The surface covered by this binder is a mixed one on the mitochondrial inner membrane protease subunit of Tylenchoidea, a group of nematodes; the sequence shown may be one domain of it. Strands and loops make up most of the patch, with a short helical stretch at one side. Greasy leucines, valines and prolines lie among basic arginines and lysines, and exposed strand backbone offers hydrogen bonds. The binder is a minibinder of 90 residues.

The structures here were modelled, and every change in binding is a computer's estimate from predicted interfaces; nothing was measured, and whether any design really binds is unknown.

Target sequence: MQKSKIFLRRAIHATGIFCTCTAFFDLIGCPMSISGISMLPTLIPGDVVWISKIFSKPATGDIFVFTAPPDPTKNHIKRIVALEGDTARTKQGGRVLVPKNHIWVVSDNAKCPTVLDSRAYGPVNCGLIVGKATCLIWPPSRWSILKDRRNDEKAQIL

Starting binder sequence: MEFIENYSSADLSPEEQKEIEDKILDEFKSKGVELIESKATKPNPWAIKKDSTYHSRKYKADGKIWTLEFWVDKDGNIGNLSLFAEELDQ

Predicted structure:
Amino acid sequence: MQKSKIFLRRAIHATGIFCTCTAFFDLIGCPMSISGISMLPTLIPGDVVWISKIFSKPATGDIFVFTAPPDPTKNHIKRIVALEGDTARTKQGGRVLVPKNHIWVVSDNAKCPTVLDSRAYGPVNCGLIVGKATCLIWPPSRWSILKDRRNDEKAQIL
Amino acid sequence: MEFIENYSSADLSPEEQKEIEDKILDEFKSKGVELIESKATKPNPWAIKKDSTYHSRKYKADGKIWTLEFWVDKDGNIGNLSLFAEELDQ
């Protein structure tokens, strides 16, 4: 009886710690490793970024992670360049007025013509959002806050 | 067809969303709209709407490419209807 009560208490505490940790990553944020080249030079393959699940209204210049529209088994990480009410253009030259609850995202890598973003797949529904990339946490030599880089926003939109 | 270029029903009740969806579908049927793509996506388990299925349908009509989006929850209810267009360049 005494040993079984002690074992049960320890099992309850271990379960509580596990549930608290899993709730933290579900609600607050998580690390994410970068494996693609679409965000060069901002993010390099092998970088680890913090993805916050708590964020204010999406804004231009923010970097977001979302379910990839072309392949729902993958995530995309891209920069917002247009929001609801803005007009954006596809690769085909078509004009889209970005609807409510959508973001228009573009890759930072200007040198790769095969990169897929909103210019190819259109506005991204905010329900597909996983979180906001807020800071680069690995490698230590590149620790930084992922700042709003609105350099040449018009060139990136068009 | 004089559609609202951008439409979102995120703030509507389920009954209101269904009425608007029926009107949109009737408008599409009456105009002879061509369906060019239909997708259903289970979002990443970490996504905001992870418990719902995202649906996207693309139509060609009036020289535009229309996208109709909606979400289907685990009970089969349709919600969050959106309709928008890509206007092909002149």

In the starting model, the binder's loop from P43 to K49 ran along the target's L128, I129 and G127, W71 in strand 3 covered N125 and L128, and strand 5 (F84 to E87) lay beside R95 and P99. Substitutions below are always in the binder, and each design was compared with the parent sequence, the best so far.

The first design carried E87R/D89E. E87, in strand 5, paired backbone to backbone with the target's R95 and formed a salt bridge with it; D89, in the loop just after, formed a salt bridge with R89. The binding computed for E87R/D89E was unaltered, so the parent sequence stayed. R87 kept the backbone pairing but lost the salt bridge, and E89 only grazed Q92, G93 and G94. The retained backbone pairing may matter more here than the charges.

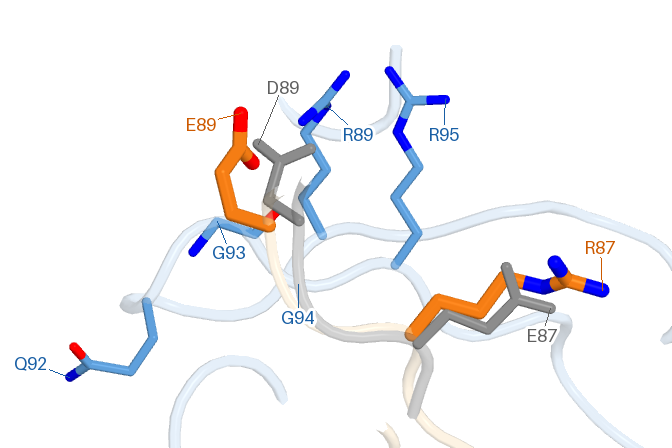
E87R and D89E near the target's R89 and R95, with the old side chains gray, the new ones orange and the target's residues blue. These views use one predicted model apiece and draw its polar contacts as dashes; the text goes by what most predictions agree on, which may be fewer bonds.

The next design carried W46N/Y54E. W46, in a loop, lay against the target's K53, and Y54, in strand 2, against N125 and L128. The model judged the pair stabilizing for binding, and it became the new parent sequence. N46 now made light contact with K53, I129 and V130, and E54 with N125 and L128. The contacts do not explain the gain, and the two substitutions were not separated.

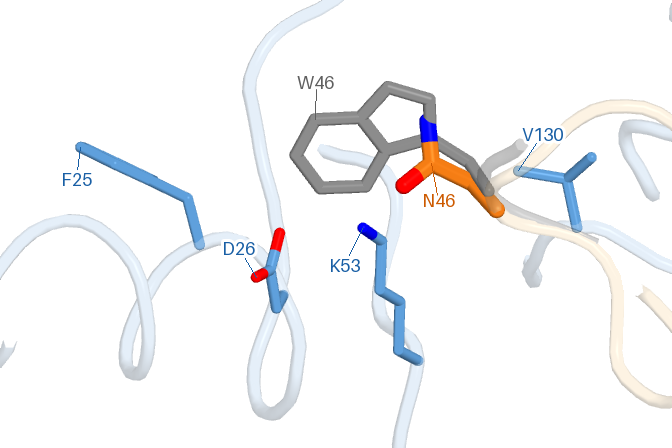
W46N near the target's K53 and V130.

P43L/E86D came next. P43, in the loop, rested on the target's L128; E86, in strand 5, hydrogen-bonded to T90 and packed against T90, G94 and V96. With P43L/E86D in place, predicted binding fell steeply, and the parent sequence was kept. The model gave no reliable placement, so new contacts cannot be read. Aspartate is shorter than glutamate and may reach T90 less well, but L43 could equally be responsible.

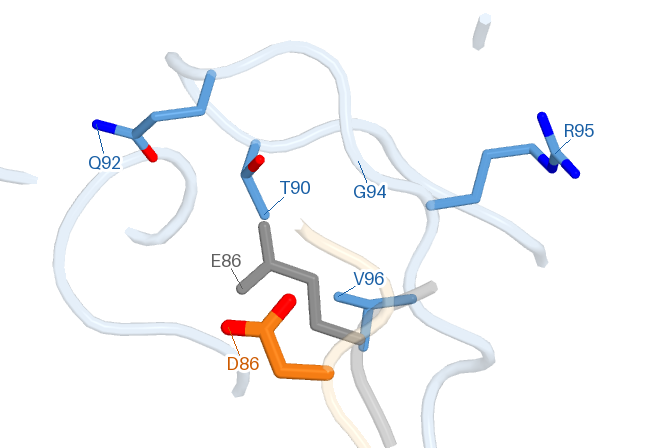
E86D near the target's T90, G94 and V96.

Another design paired N6Y with E87R. N6, in a loop near the start of the chain, packed on the target's L97 and P99; E87 had its backbone pairing and salt bridge with R95. With N6Y/E87R introduced, the predicted affinity of the binder for the target held steady, and the parent sequence stayed. Y6 covered the same two residues, while R87 kept the backbone pairing despite placing like charge near R95. Those surviving contacts probably account for the level result.

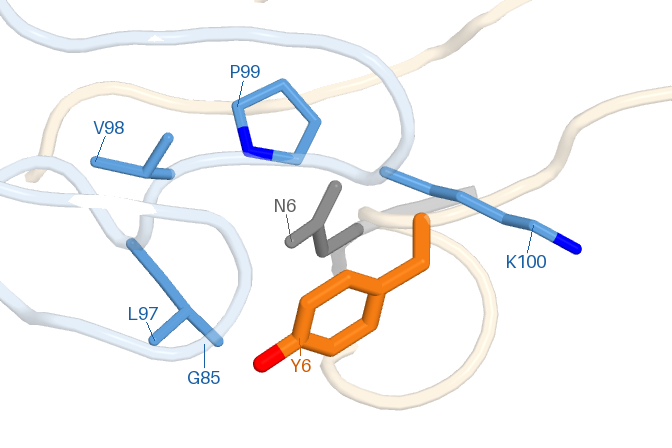
N6Y near the target's L97 and P99.

N6F/F84L was then examined. N6 touched the target's L97 and P99, and F84, in strand 5, packed on P99 and P123. Predicted binding to the target was greatly diminished by this pair, and the parent sequence was retained. No trustworthy pose emerged. Leucine lacks the flat aromatic ring that F84 offered the prolines, which may have contributed, though F6 was changed at the same time.

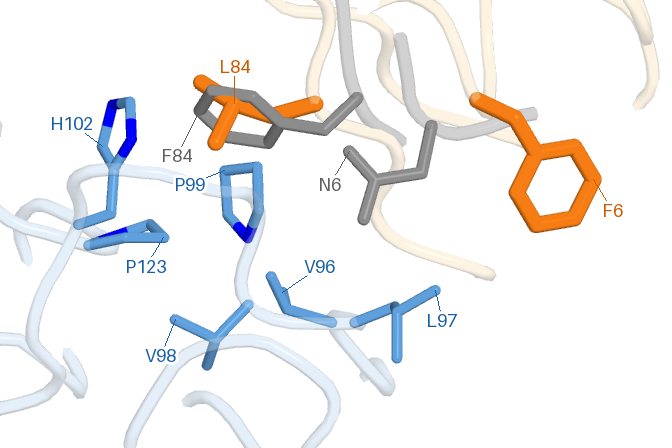
F84L and N6F near the target's L97, P99 and P123.

A10I/A47L followed. A10, in a loop, lightly touched the target's N101, and A47, in the loop after P43, packed on L128. Much weaker binding was computed for A10I/A47L, so the parent sequence was unchanged. The modelled complex was too uncertain to give contacts. Both new side chains are bulkier, and either might have crowded its site.

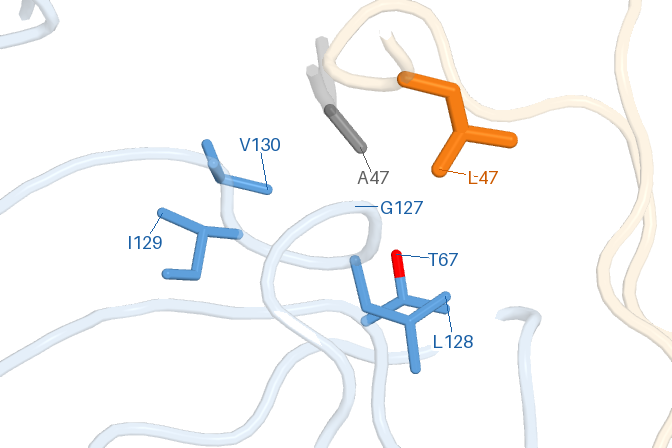
A47L laid onto the earlier design's pose, near the target's L128 and I129.

The next design carried T41I/A47K/D89E. T41, in strand 1, packed on the target's P72; A47 packed on L128; D89 formed salt bridges with R89 and R95. The model's verdict was strongly destabilizing for binding, and the parent sequence stood. I41 reached P69 as well as P72, but K47 held no lasting contact and E89 only brushed G93 and G94. E54 now packed on L128, while P43 lost L128, N44 its backbone hydrogen bond to T67, and I48 its backbone pairing with I129. A long, charged lysine may suit the greasy L128 poorly, but the three substitutions were not separated.

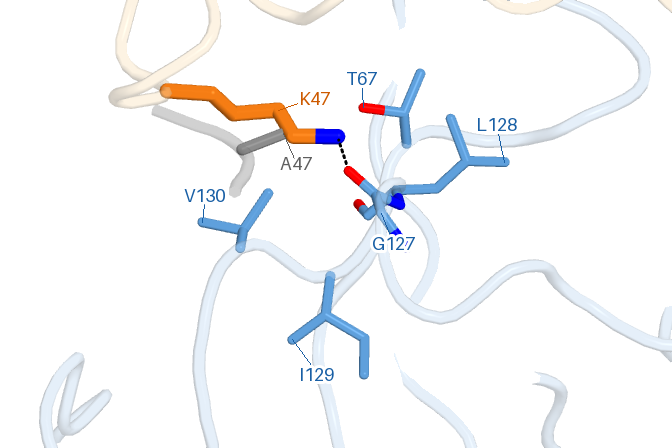
A47K near the target's L128 and I129.

S8P/F84Y/A85W came next. S8, in a loop, packed on the target's K100; F84 on P99 and P123; A85, in strand 5, skimmed R95, V96 and L97. With S8P/F84Y/A85W in place, predicted binding stayed level, and the parent sequence was kept. P8 had no lasting contact, W85 touched its neighbors as lightly as alanine had, and Y84 still packed on both prolines. Tyrosine keeps an aromatic ring, which probably explains why position 84 held.

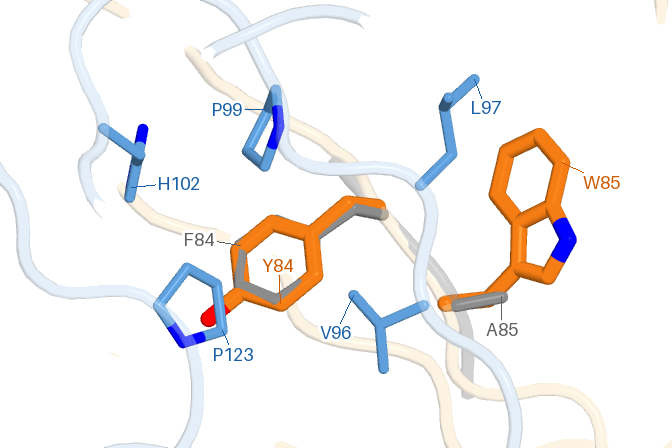
F84Y and A85W near the target's V96, P99 and P123.

N44D/L88W was the next pair. N44, in the loop after P43, gave a backbone hydrogen bond to the target's T67, hydrogen-bonded to N75 and packed on V130; L88, in the loop after strand 5, barely met G94. With N44D/L88W introduced, the predicted affinity of the binder for the target rose, and this design became the parent sequence. D44 kept those contacts and also packed on N75. The W88 side chain hydrogen-bonded to the backbone of Q92 and packed on G94. The larger tryptophan probably helped by adding contacts, though D44 may share the credit.

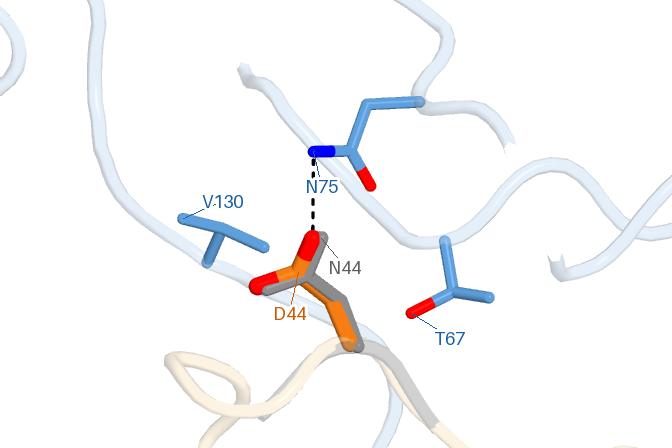
N44D near the target's T67, N75 and V130.

E5K/D75N was examined next. Both binder residues sit in loops, and neither had a steady contact with the target. Predicted binding was unaffected by the pair, so the parent sequence remained. K5 and N75 made no steady contact either, and their distance from the interface is the likely reason for the small effect.

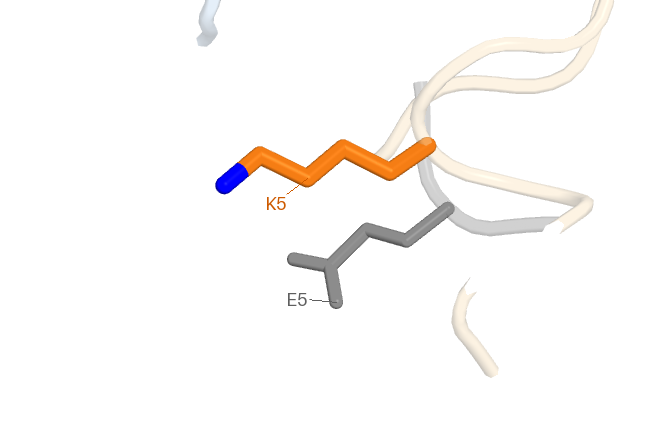
E5K, with no target residue close enough to be drawn.

S8L/A47Q followed. S8 packed on the target's K100 and A47 on L128. Much weaker binding was computed for S8L/A47Q, and the parent sequence was retained. The predicted pose was too unsure to show what replaced those contacts. Glutamine is larger and more polar than alanine, so it may fit poorly against L128, but L8 cannot be excluded as the cause.

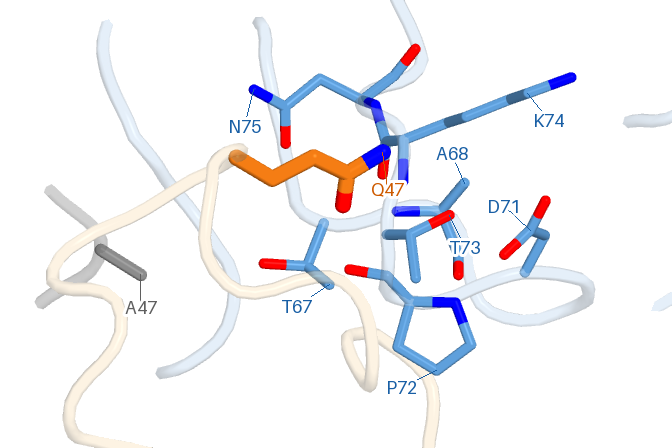
A47Q laid onto the earlier design's pose, near the target's T67, P72 and N75.

The next design carried A10S/K39M. A10 lightly touched the target's N101, and the side chain of K39, in strand 1, hydrogen-bonded to the backbone of P69. The model called the pair neutral for binding, and the parent sequence stayed. S10 hydrogen-bonded to N101, while M39 only grazed P69. One hydrogen bond gained may have offset the one lost.

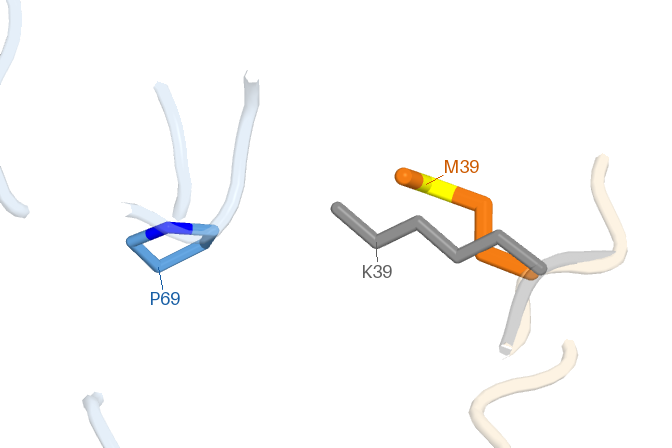
K39M near the target's P69.

D44N/W71M came next, the first half restoring the original asparagine. D44 hydrogen-bonded to the target's T67 through its backbone and also to N75, and packed on N75 and V130; W71, in strand 3, packed on N125, G127 and L128. With D44N/W71M in place, predicted binding fell far, and the parent sequence was kept. N44 held both hydrogen bonds but lost its packing, and M71 just touched N125. F84 gained V96, but A47 lost L128, I48 lost G127, and K49 lost its backbone pairing with G127. Methionine lacks tryptophan's broad aromatic surface, a plausible though unisolated cause.

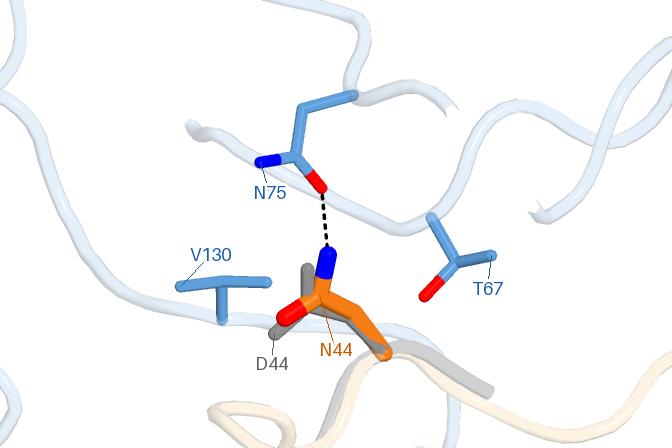
D44N near the target's T67, N75 and V130.

N46W/A85I was next, the first substitution bringing back the original tryptophan. N46 had light contact with the target's K53, I129 and V130, and A85 with R95, V96 and L97. With N46W/A85I introduced, the predicted affinity of the binder for the target fell sharply, and the parent sequence stood. No dependable pose was found. A small polar side chain may suit position 46 better than a large aromatic one, but I85 was present too.

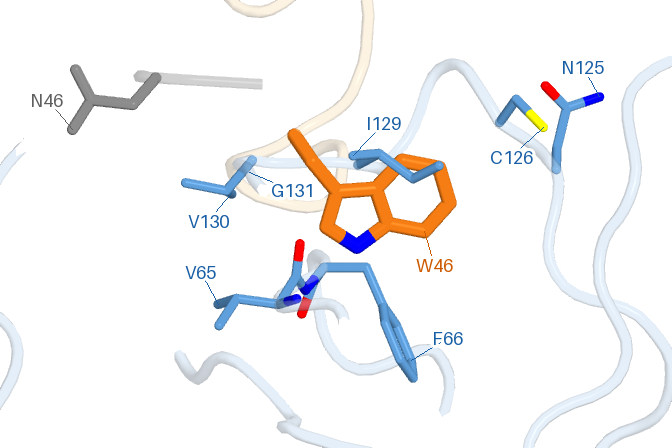
N46W laid onto the earlier design's pose, near the target's I129 and V130.

Another design carried E5K/E21A/L25M. E5 is in a loop, E21 and L25 in helix 1, and none had a steady contact with the target. Predicted binding was enhanced by the three together, which became the parent sequence. The new residues made no steady contacts either, while S8 lost its packing on K100 and E69 its hydrogen bond to N125. The contacts leave the gain unexplained.

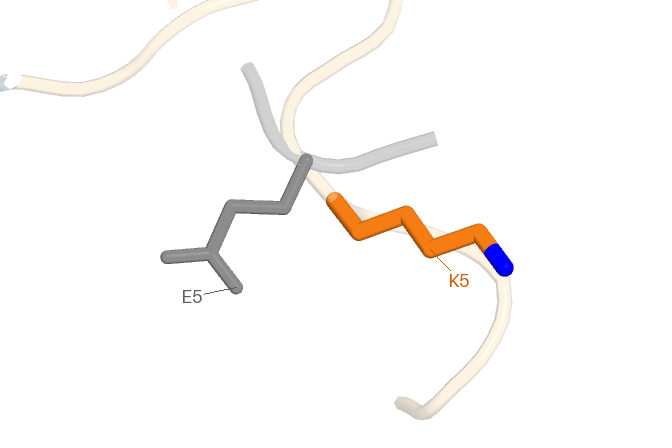
E5K, with no target residue near enough to be drawn.

T41V/P43L/E54D followed. T41 packed on the target's P72, P43 on L128, and E54 lightly touched N125 and L128. Much weaker binding was computed for the trio, and the parent sequence was unchanged. V41 and L43 kept their partners, but D54 had no steady contact. S8 gained a side-chain hydrogen bond to the backbone of K100 and packed on it, and W88 packed on Q92, yet D44 lost its hydrogen bonds to T67 and N75 and its packing on N75. Replacing rigid proline may have loosened the loop holding D44, though the trio was not separated.

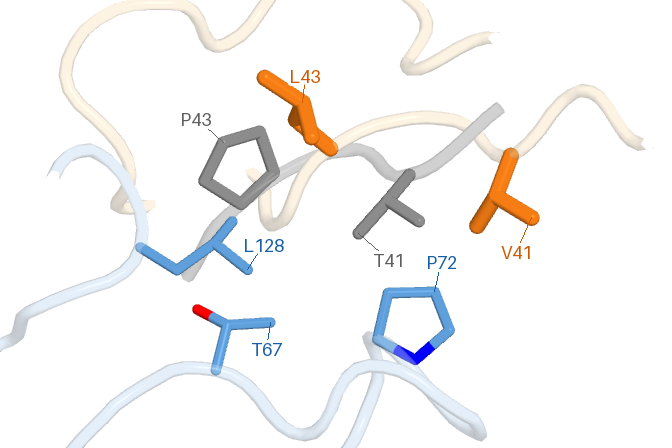
T41V and P43L near the target's T67, P72 and L128.

E86S/W88S was next. E86 hydrogen-bonded to the target's T90 and packed on T90, G94 and V96; the W88 side chain hydrogen-bonded to the backbone of Q92 and packed on G94. The model judged the pair destabilizing for binding, and the parent sequence was kept. S86 and S88 made only light contacts, although E69 regained a hydrogen bond to N125. Serine is probably too small to replace either side chain's contacts.

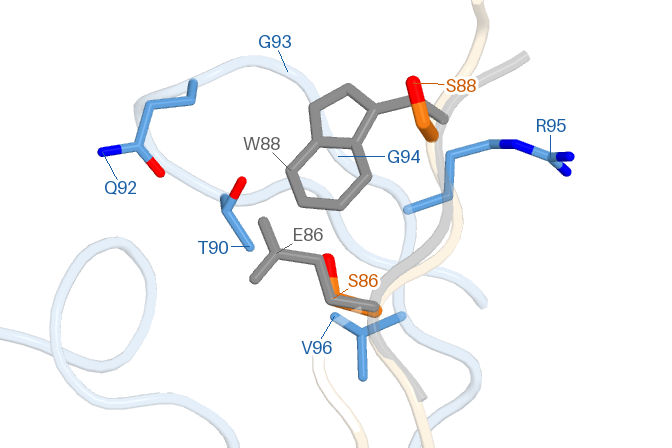
E86S and W88S near the target's T90, Q92 and G94.

P43L/K49R/F84M was the last design. P43 packed on the target's L128, K49 paired backbone to backbone with G127 and packed on it, and F84 packed on P99 and P123. With P43L/K49R/F84M in place, predicted binding dropped steeply, and the parent sequence stayed. The model offered no settled pose. Methionine lacks an aromatic ring for the two prolines, one possible reason among three substitutions.

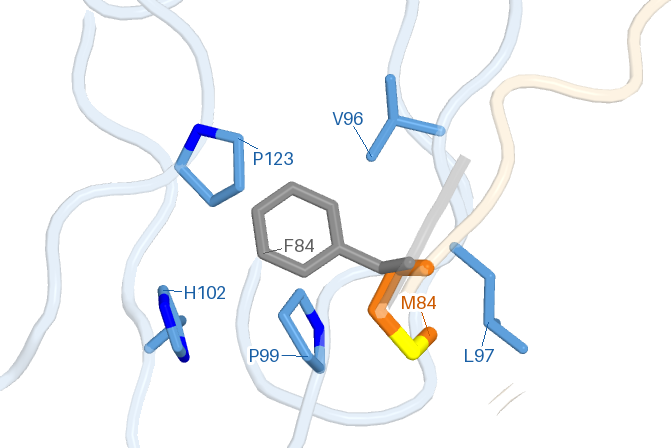
F84M laid onto the earlier design's pose, near the target's P99 and P123.

The overall best was therefore the E5K/E21A/L25M design, which also carried W46N/Y54E and N44D/L88W. Its predicted binding was far stronger than the starting binder's.

Final binder sequence: MEFIKNYSSADLSPEEQKEIADKIMDEFKSKGVELIESKATKPDPNAIKKDSTEHSRKYKADGKIWTLEFWVDKDGNIGNLSLFAEEWDQ

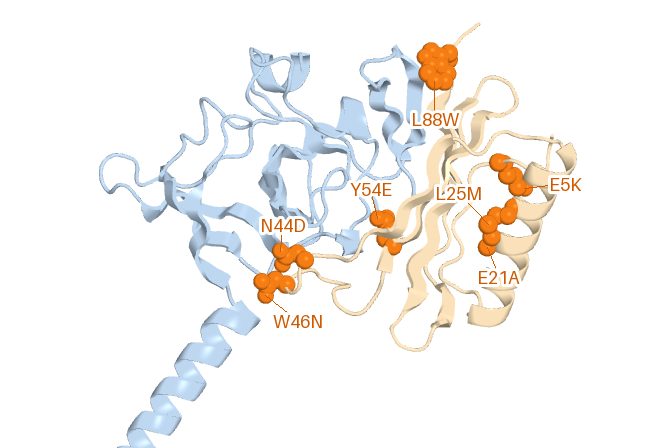
The whole final complex, target pale blue and binder pale orange, with side chains that differ from the start as orange spheres.

What this target wants, as far as the predictions show, is a snug loop and a well-anchored last strand. At position 43 they favor proline against L128, and at 47 a small alanine: leucine, lysine and glutamine there all came in designs that fell far, though never alone. Position 44 needs its hydrogen bonds to T67 and N75, and aspartate is the favored choice. I48 and K49 pair through their backbones with I129 and G127, so changes that might shift this loop are best avoided.

W71 should probably stay a broad aromatic over N125, G127 and L128. Position 84 favors an aromatic ring on P99 and P123; tyrosine was tolerated, while leucine and methionine appeared in much weaker designs. E86 suits T90, and tryptophan at 88 suits Q92 and G94; shrinking both to serine cost predicted binding. At 87 the backbone pairing with R95 seems to matter more than charge, since arginine was tolerated twice. Position 46 favors asparagine over tryptophan, with the doubt that its partners changed too. Finally, residues away from the interface deserve attention: the changes at 5, 21 and 25 helped together in the model, for reasons the contacts do not reveal.